Recognition of a HigA antidote protein by a nanobody

The target was an addiction module antidote protein of the HigA family, from Lactobacillaceae. Its site combined nonpolar and acidic side chains on helices with loop residues near both ends of the chain.

Target sequence: MAKIPLPTIGEILQEEFMIPLSISPVALSKETTISLEQIDHILHNKLIINADISQQLGQVFHVSDNYFLKLQKDINNRKW

Starting binder, a nanobody of 121 residues: EVQLVESGGGVVQPGGSLRLSCAASGFTISKYVMYWYRQAAGIERELIASISKRGSIYYVKSVKGRFTISRDNSENTMYLQMNSLRAEDTGLYYCATYELPFESATLRVHWGQGTLVTVSS

Predicted complex (target, then binder):
């Protein structure tokens, strides 16, 4: 079992989207129907982003509905 | 273009120390998450440490307390100070980063060539 995820989807969400826009996990949960617990699990790579979550994140961060779904797929399919 | 060049590897006895450098060109290291990986013979690369854009640092359990990651933004260089080296630390050490192009949900990952660390008695 060799995992070399670089980066993880949670790390990208935090570093490339949330931090630059000063959006906390609490604020993100308030702007979506995604619970704070679900957001915490995404950030710690304990929950796979589905189409609904991807669509809601896309609306908040002004990217396409499937942006995060595609990104997650890209990350999960990489070999290092 | 983006380049990462590692240096500072060498042969050292158990308990010894080395400092690795990762000189970056073509981008500003403070604007990217930076990583150190290592690869022992016959094993896949493993993440050992990272430093975020804001300076938050992560270490894997096997190196925590012995290795220190840092960066010098004025020299555009990341460092890995390795203390209390063990035989199990032998391997090829790489620095890495990623770009996320604005228009794409596809990562562009950059690796250095690696610098060899040998810990032998």
């Amino acid at each position: 079992m060799a995992k070399i995820p670089l980066p993880t989807i949670g790390e990208i969400l935090q570093e490339e989207f949330m931090i630059p826009l000063s959006i906390s996990p609490v604020a993100l949960s308030k702007e979506t129907t995604i619970s704070l617990e679900q957001i915490d699990h995404i950030l710690h790579n304990k929950l796979i982003i589905n189409a609904d979550i991807s669509q809601q994140l896309g609306q908040v961060f002004h990217v396409s509905d499937n942006y995060f779904l595609k990104l997650q797929k890209d990350i999960n399919n990489r070999k290092w | 273009e983006v380049q990462l060049v590692e240096s500072g590897g060498g042969v050292v006895q158990p308990g010894g120390s080395l400092r690795l450098s990762c000189a970056a060109s073509g981008f500003t290291i403070s604007k990217y998450v930076m990583y150190w990986y290592r690869q022992a013979a016959g094993i896949e690369r493993e993440l050992i440490a990272s430093i975020s854009k804001r300076g938050s640092i992560y270490y894997v359990k096997s190196v925590k307390g012995r290795f220190t990651i840092s960066r010098d933004n004025s020299e555009n260089t990341m460092y890995l100070q390795m203390n209390s080296l063990r035989a199990e630390d032998t391997g090829l050490y790489y620095c890495a980063t990623y770009e996320l192009p604005f228009e794409s949900a596809t990562l562009r990952v950059h690796w250095g060539q690696g610098t060899l660390v040998t810990v032998s008695s």

Nothing here was measured, and every structure and outcome is a computed prediction. Numbering runs sequentially along each chain and follows no antibody convention.

In the starting complex, the binder's CDR3 lay against target P7, I12, F17, Y67, L71 and I75, while CDR1 and CDR2 met the target glutamates E11, E15 and E16. Each candidate was made from the incumbent, the best design so far, and compared with it.

The first candidate changed Y to D at position 35, in CDR1, and its affinity in silico declined sharply. The tyrosine had rested against target L6 and E11 and hydrogen-bonded to E11, whereas the variant could not be placed reliably on the target. Aspartate probably gave up that packing while bringing a negative charge close to a glutamate.

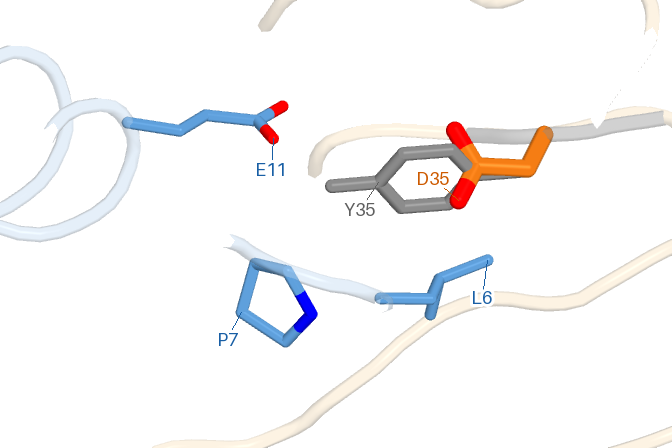
Y to D at position 35, overlaid on the earlier pose, with the old side chain gray, the new one orange and target L6, P7 and E11 blue. Throughout, dashed lines are the polar contacts of just the one model drawn; a bond that most other predictions lack is treated as absent in the text.

With L to Q at position 107, in CDR3, the binder was predicted to hold the target far less firmly. Leucine had sat among target P7, I12, L71 and I75, with its backbone hydrogen-bonded to D74 and R78. No dependable complex emerged for glutamine, whose polar amide was presumably costly to bury in such nonpolar surroundings.

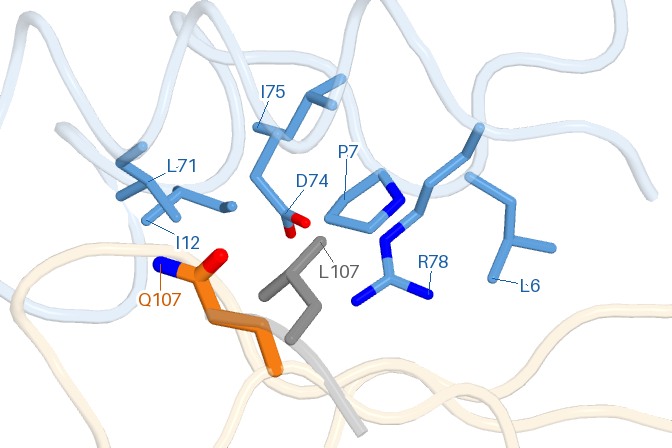
L to Q at position 107, overlaid on the earlier pose, among target P7, I12, L71 and I75.

After R to Y at position 54, in CDR2, predicted affinity stayed about level with the incumbent's. Arginine had leaned on target I19. Tyrosine kept that contact, reached target E15 and hydrogen-bonded to its backbone, but these additions brought no evident benefit, and the mutation was not kept.

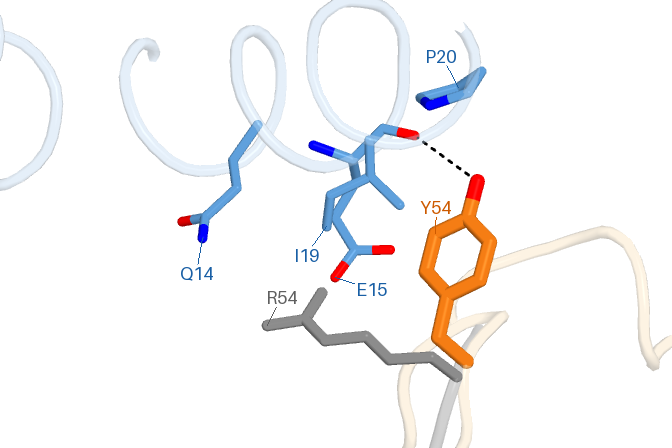
R to Y at position 54, beside target E15 and I19.

Set against the incumbent, the candidate with S to G at position 52 ranked about equally for predicted binding. Both residues only grazed target E15 from CDR2, suggesting that the serine hydroxyl contributed little.

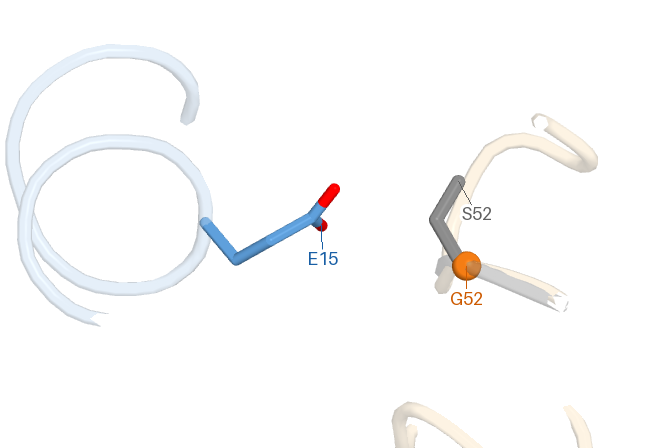
S to G at position 52, near target E15.

S to F at position 52 also left computed affinity on par with the incumbent's. The ring lay against target E11 and E15, and elsewhere binder T106 met target D74 and binder V109 met target L6. The position apparently tolerated very different sizes without rewarding either, and serine stayed.

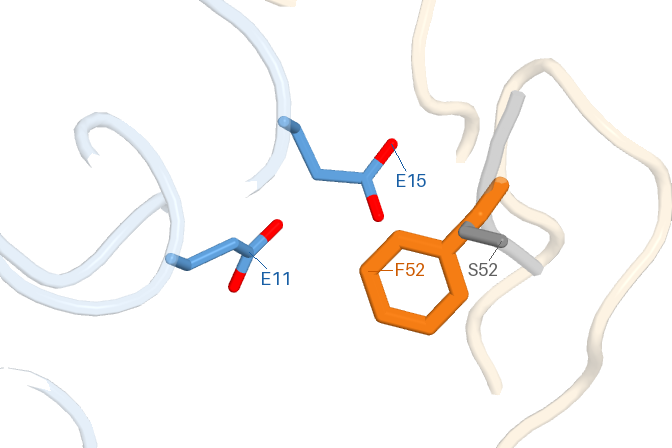
S to F at position 52, with target E11 and E15.

With L to V at position 107, the modelled binder held the target more firmly, and this candidate became the incumbent. Valine preserved the backbone hydrogen bonds to target D74 and R78 and the packing against P7 and I75, giving up I12 and L71 while settling against R78. Binder Y37, T106 and V109 gained contact with target W80, D74 and L6, respectively, while binder L100 left target L71 and binder V109 left target W80. A shorter, beta-branched side chain may have seated the loop better while keeping the position nonpolar.

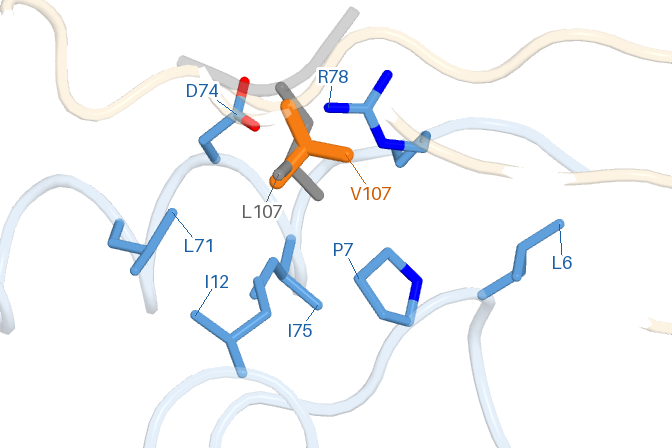
L to V at position 107, among target P7, I12, L71, D74, I75 and R78.

The expected affinity for Y to F at position 58, in CDR2, stayed roughly level with that of the new incumbent. Tyrosine had merely brushed target I4, and phenylalanine made no lasting contact. Binder E44 also parted from target K3, at no apparent cost.

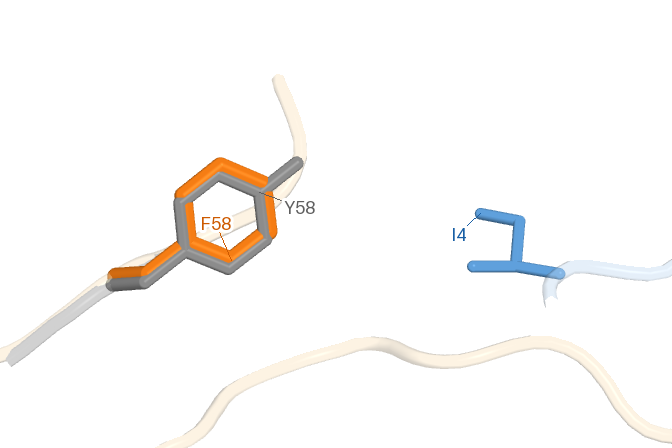
Y to F at position 58, near target I4.

The candidate with T to K at position 106, in CDR3, ranked alongside the incumbent for predicted binding. Either residue rested against target D74. Although lysine offered a complementary charge, no salt bridge appeared, and threonine was retained.

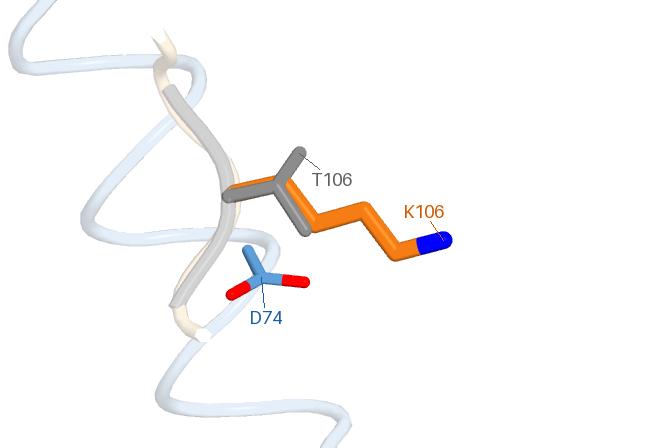
T to K at position 106, beside target D74.

For S to W at position 104, also in CDR3, affinity declined in silico. The serine backbone had bonded to target Y67 in the starting design, but in this comparison neither residue touched the target consistently. Binder L100 regained target L71, and binder T106 exchanged packing against target D74 for a hydrogen bond. These shifts did not readily explain the decline.

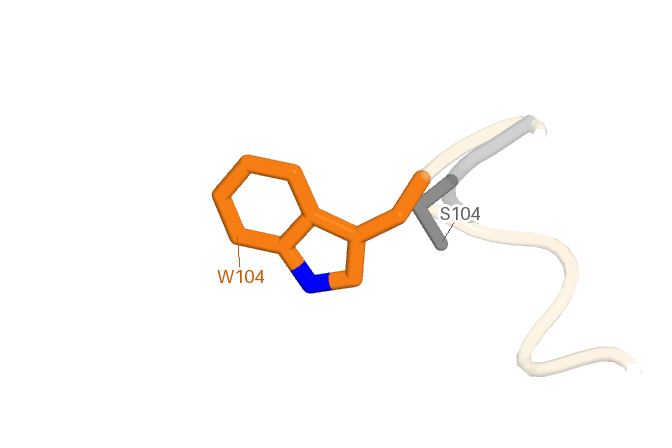
S to W at position 104, with no target residue close enough to be drawn.

With Y to V at position 58, the binder was predicted to hold the target about as firmly as before. The glancing contact with target I4 disappeared, as it had with phenylalanine, so neither hydroxyl nor ring seemed important. The incumbent stood.

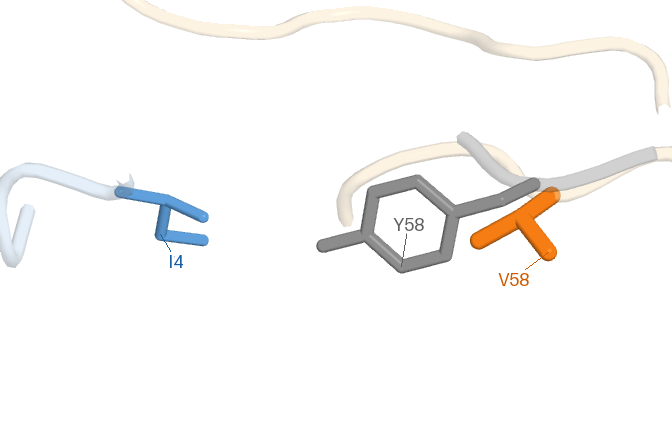
Y to V at position 58, near target I4.

After P to L at position 101, in CDR3, predicted affinity rose far above the incumbent's, and the mutation was carried forward with V107. Leucine, like proline, only skimmed target Y67, so direct contact did not account for the gain. The neighboring binder L100 recovered target L71, while binder A105 lost it. Proline restricts the backbone, and its removal may have let the loop fit better. The recovered contact alone was an unlikely explanation, since the W104 candidate had it too.

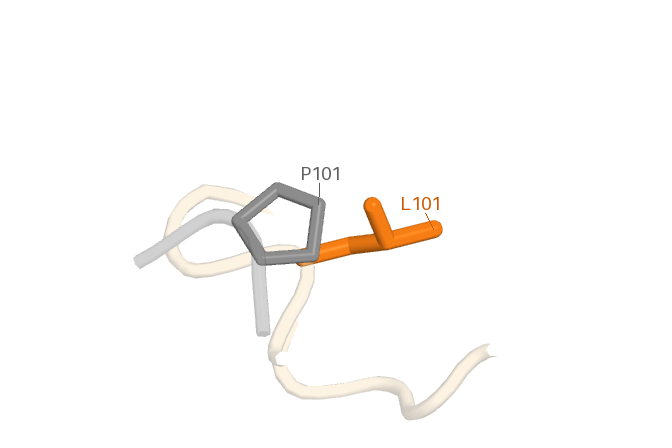
P to L at position 101, with no target residue within drawing range.

Compared with this incumbent, the candidate with V to N at position 107 ranked far lower for predicted binding. Valine had lain against target P7 and R78, with backbone bonds to D74 and R78, but the variant had no trustworthy placement. Asparagine is close to valine in size, so this result, like that for glutamine, pointed to polarity as the difficulty.

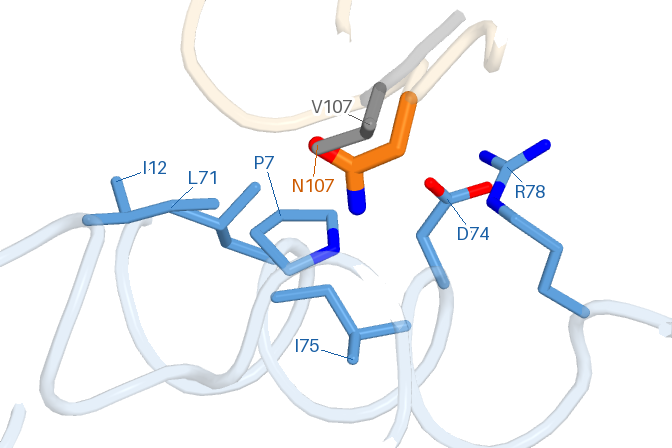
V to N at position 107, overlaid on the earlier pose, with target P7, D74, I75 and R78.

Y to F at position 98, in CDR3, lowered computed affinity relative to the incumbent. The ring still fitted against target P7, I12 and E16, but the hydrogen bond to E16 was gone. Because the mutation removed only a hydroxyl, that bond was the likely source of the difference.

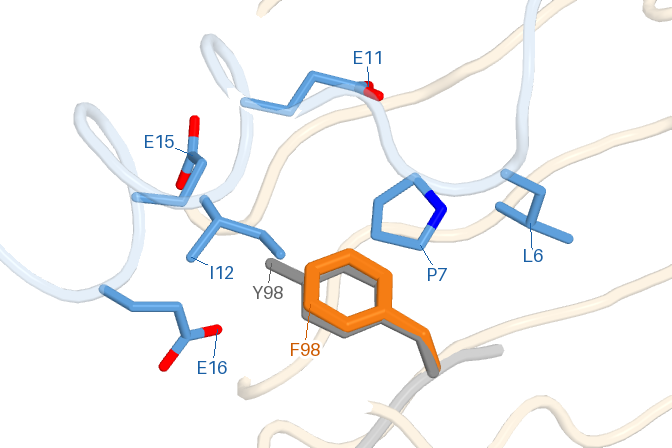
Y to F at position 98, with target P7, I12 and E16.

With Y to L at position 35, the modelled binder held the target much less firmly. Leucine maintained contact with target L6 but neither touched nor bonded to E11. Nonpolar contact with L6 was apparently no substitute for a ring that also delivered a hydroxyl to the glutamate.

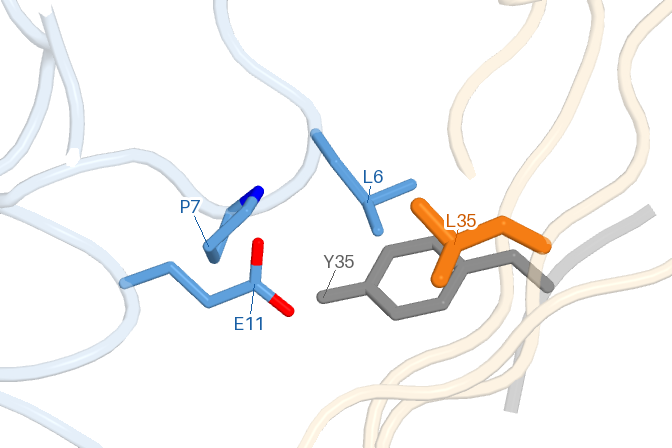
Y to L at position 35, beside target L6, P7 and E11.

For R to F at position 54, expected affinity remained close to the incumbent's. Phenylalanine covered target E15 as well as I19, while binder K53 gained packing against target E15 and binder A105 against target L71. As with tyrosine, the wider contact gave no clear advantage, and arginine remained.

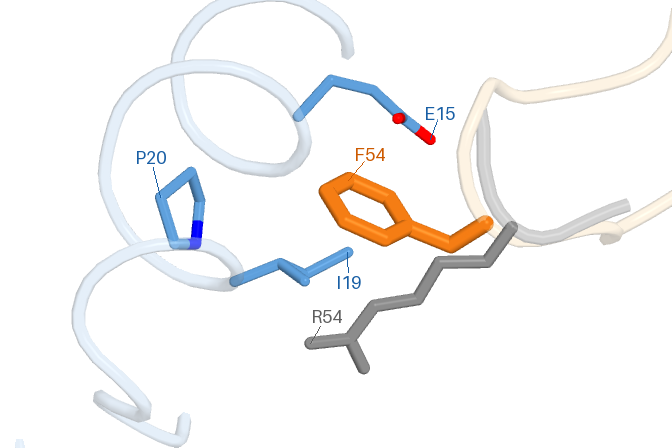
R to F at position 54, with target E15, I19 and P20.

The candidate with T to P at position 28, in CDR1, ranked about equally with the incumbent for computed binding and was not adopted. Neither residue engaged the target steadily, and the loop seemed to accommodate proline.

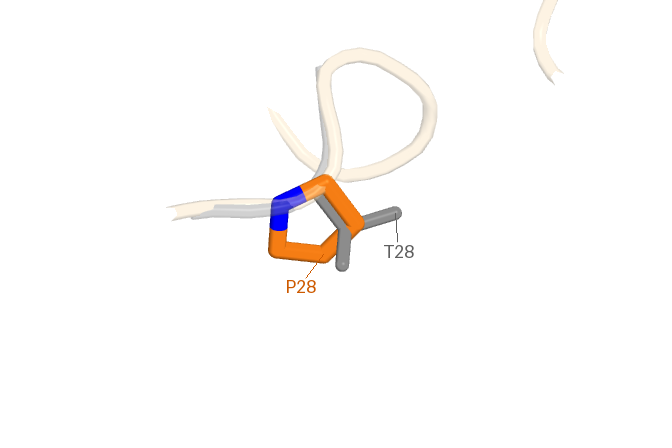
T to P at position 28, with no target residue near enough to show.

Y to V at position 35 caused a steep decline in affinity in silico. Like leucine, valine kept target L6 and lost E11. Binder Y98 now touched target E11 and gave up I12 and E16, including its hydrogen bond, while binder A105 regained target L71. The ring at position 35 may therefore also have helped to hold Y98 in place.

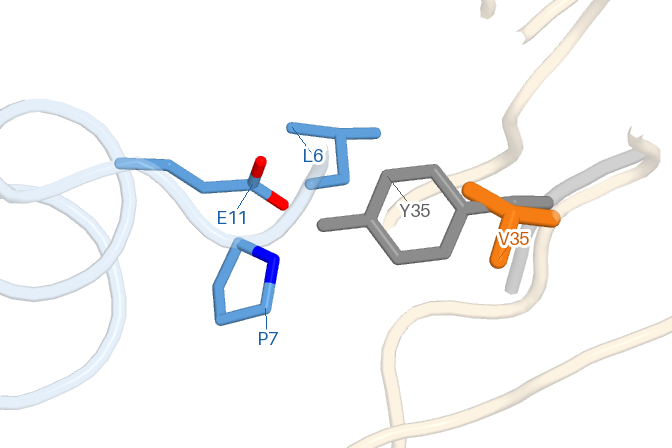
Y to V at position 35, beside target L6, P7 and E11.

With K to N at position 53, in CDR2, the binder was predicted to hold the target less firmly. Lysine had formed a salt bridge with target E16, whereas the shorter, neutral asparagine scarcely reached E15. Renewed contact between binder A105 and target L71 apparently did not make up for the lost charge pair.

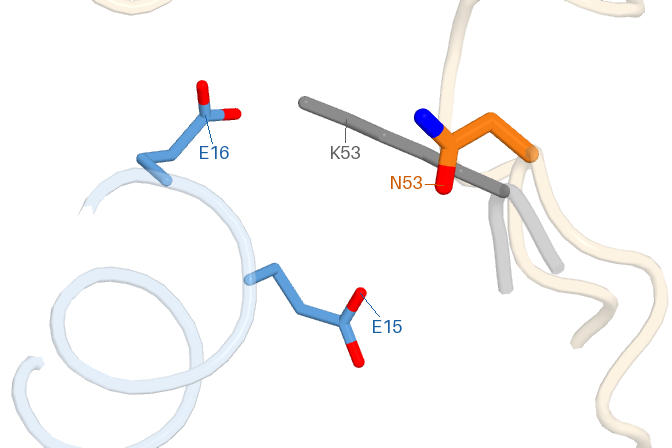
K to N at position 53, with target E15 and E16.

The best design overall carried L to V at position 107 and P to L at position 101. It ranked far above the start for predicted binding, and its interface was modelled with confidence.

Final sequence: EVQLVESGGGVVQPGGSLRLSCAASGFTISKYVMYWYRQAAGIERELIASISKRGSIYYVKSVKGRFTISRDNSENTMYLQMNSLRAEDTGLYYCATYELLFESATVRVHWGQGTLVTVSS

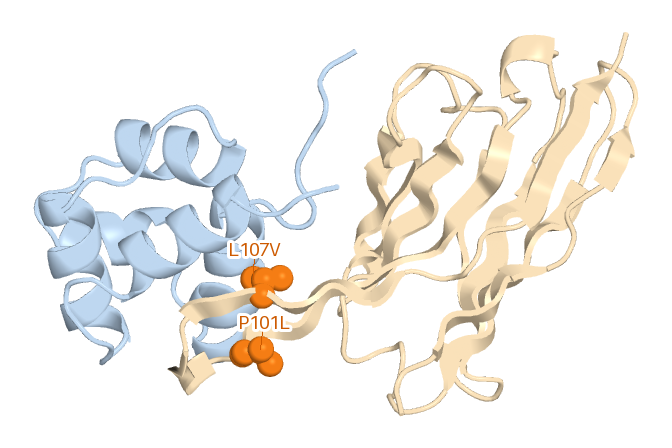
The whole final complex, with the target pale blue, the binder pale orange and the side chains that differ from the start as orange spheres.

For this target, the predictions favored a binder that gave the glutamates suitable partners: tyrosine at position 35 for target E11, and tyrosine at 98 and lysine at 53 for target E16. They also favored a compact nonpolar valine at 107, with its backbone bonded to target D74 and R78, and leucine over proline at 101, possibly for the sake of loop shape. In the final model, binder L100, F102 and A105 covered the surface around target F17, Y67 and L71, and framework Y37 and W111 met target L6 and W80, although none of these binder positions was varied.

The mutations tried at binder positions 28, 52, 54, 58 and 106 made little predicted difference, even when they added contact. The changes to avoid, according to the predictions, were a smaller side chain at 35 or a polar amide at 107 above all, followed by loss of the hydroxyl at 98, loss of the lysine at 53, and tryptophan at 104.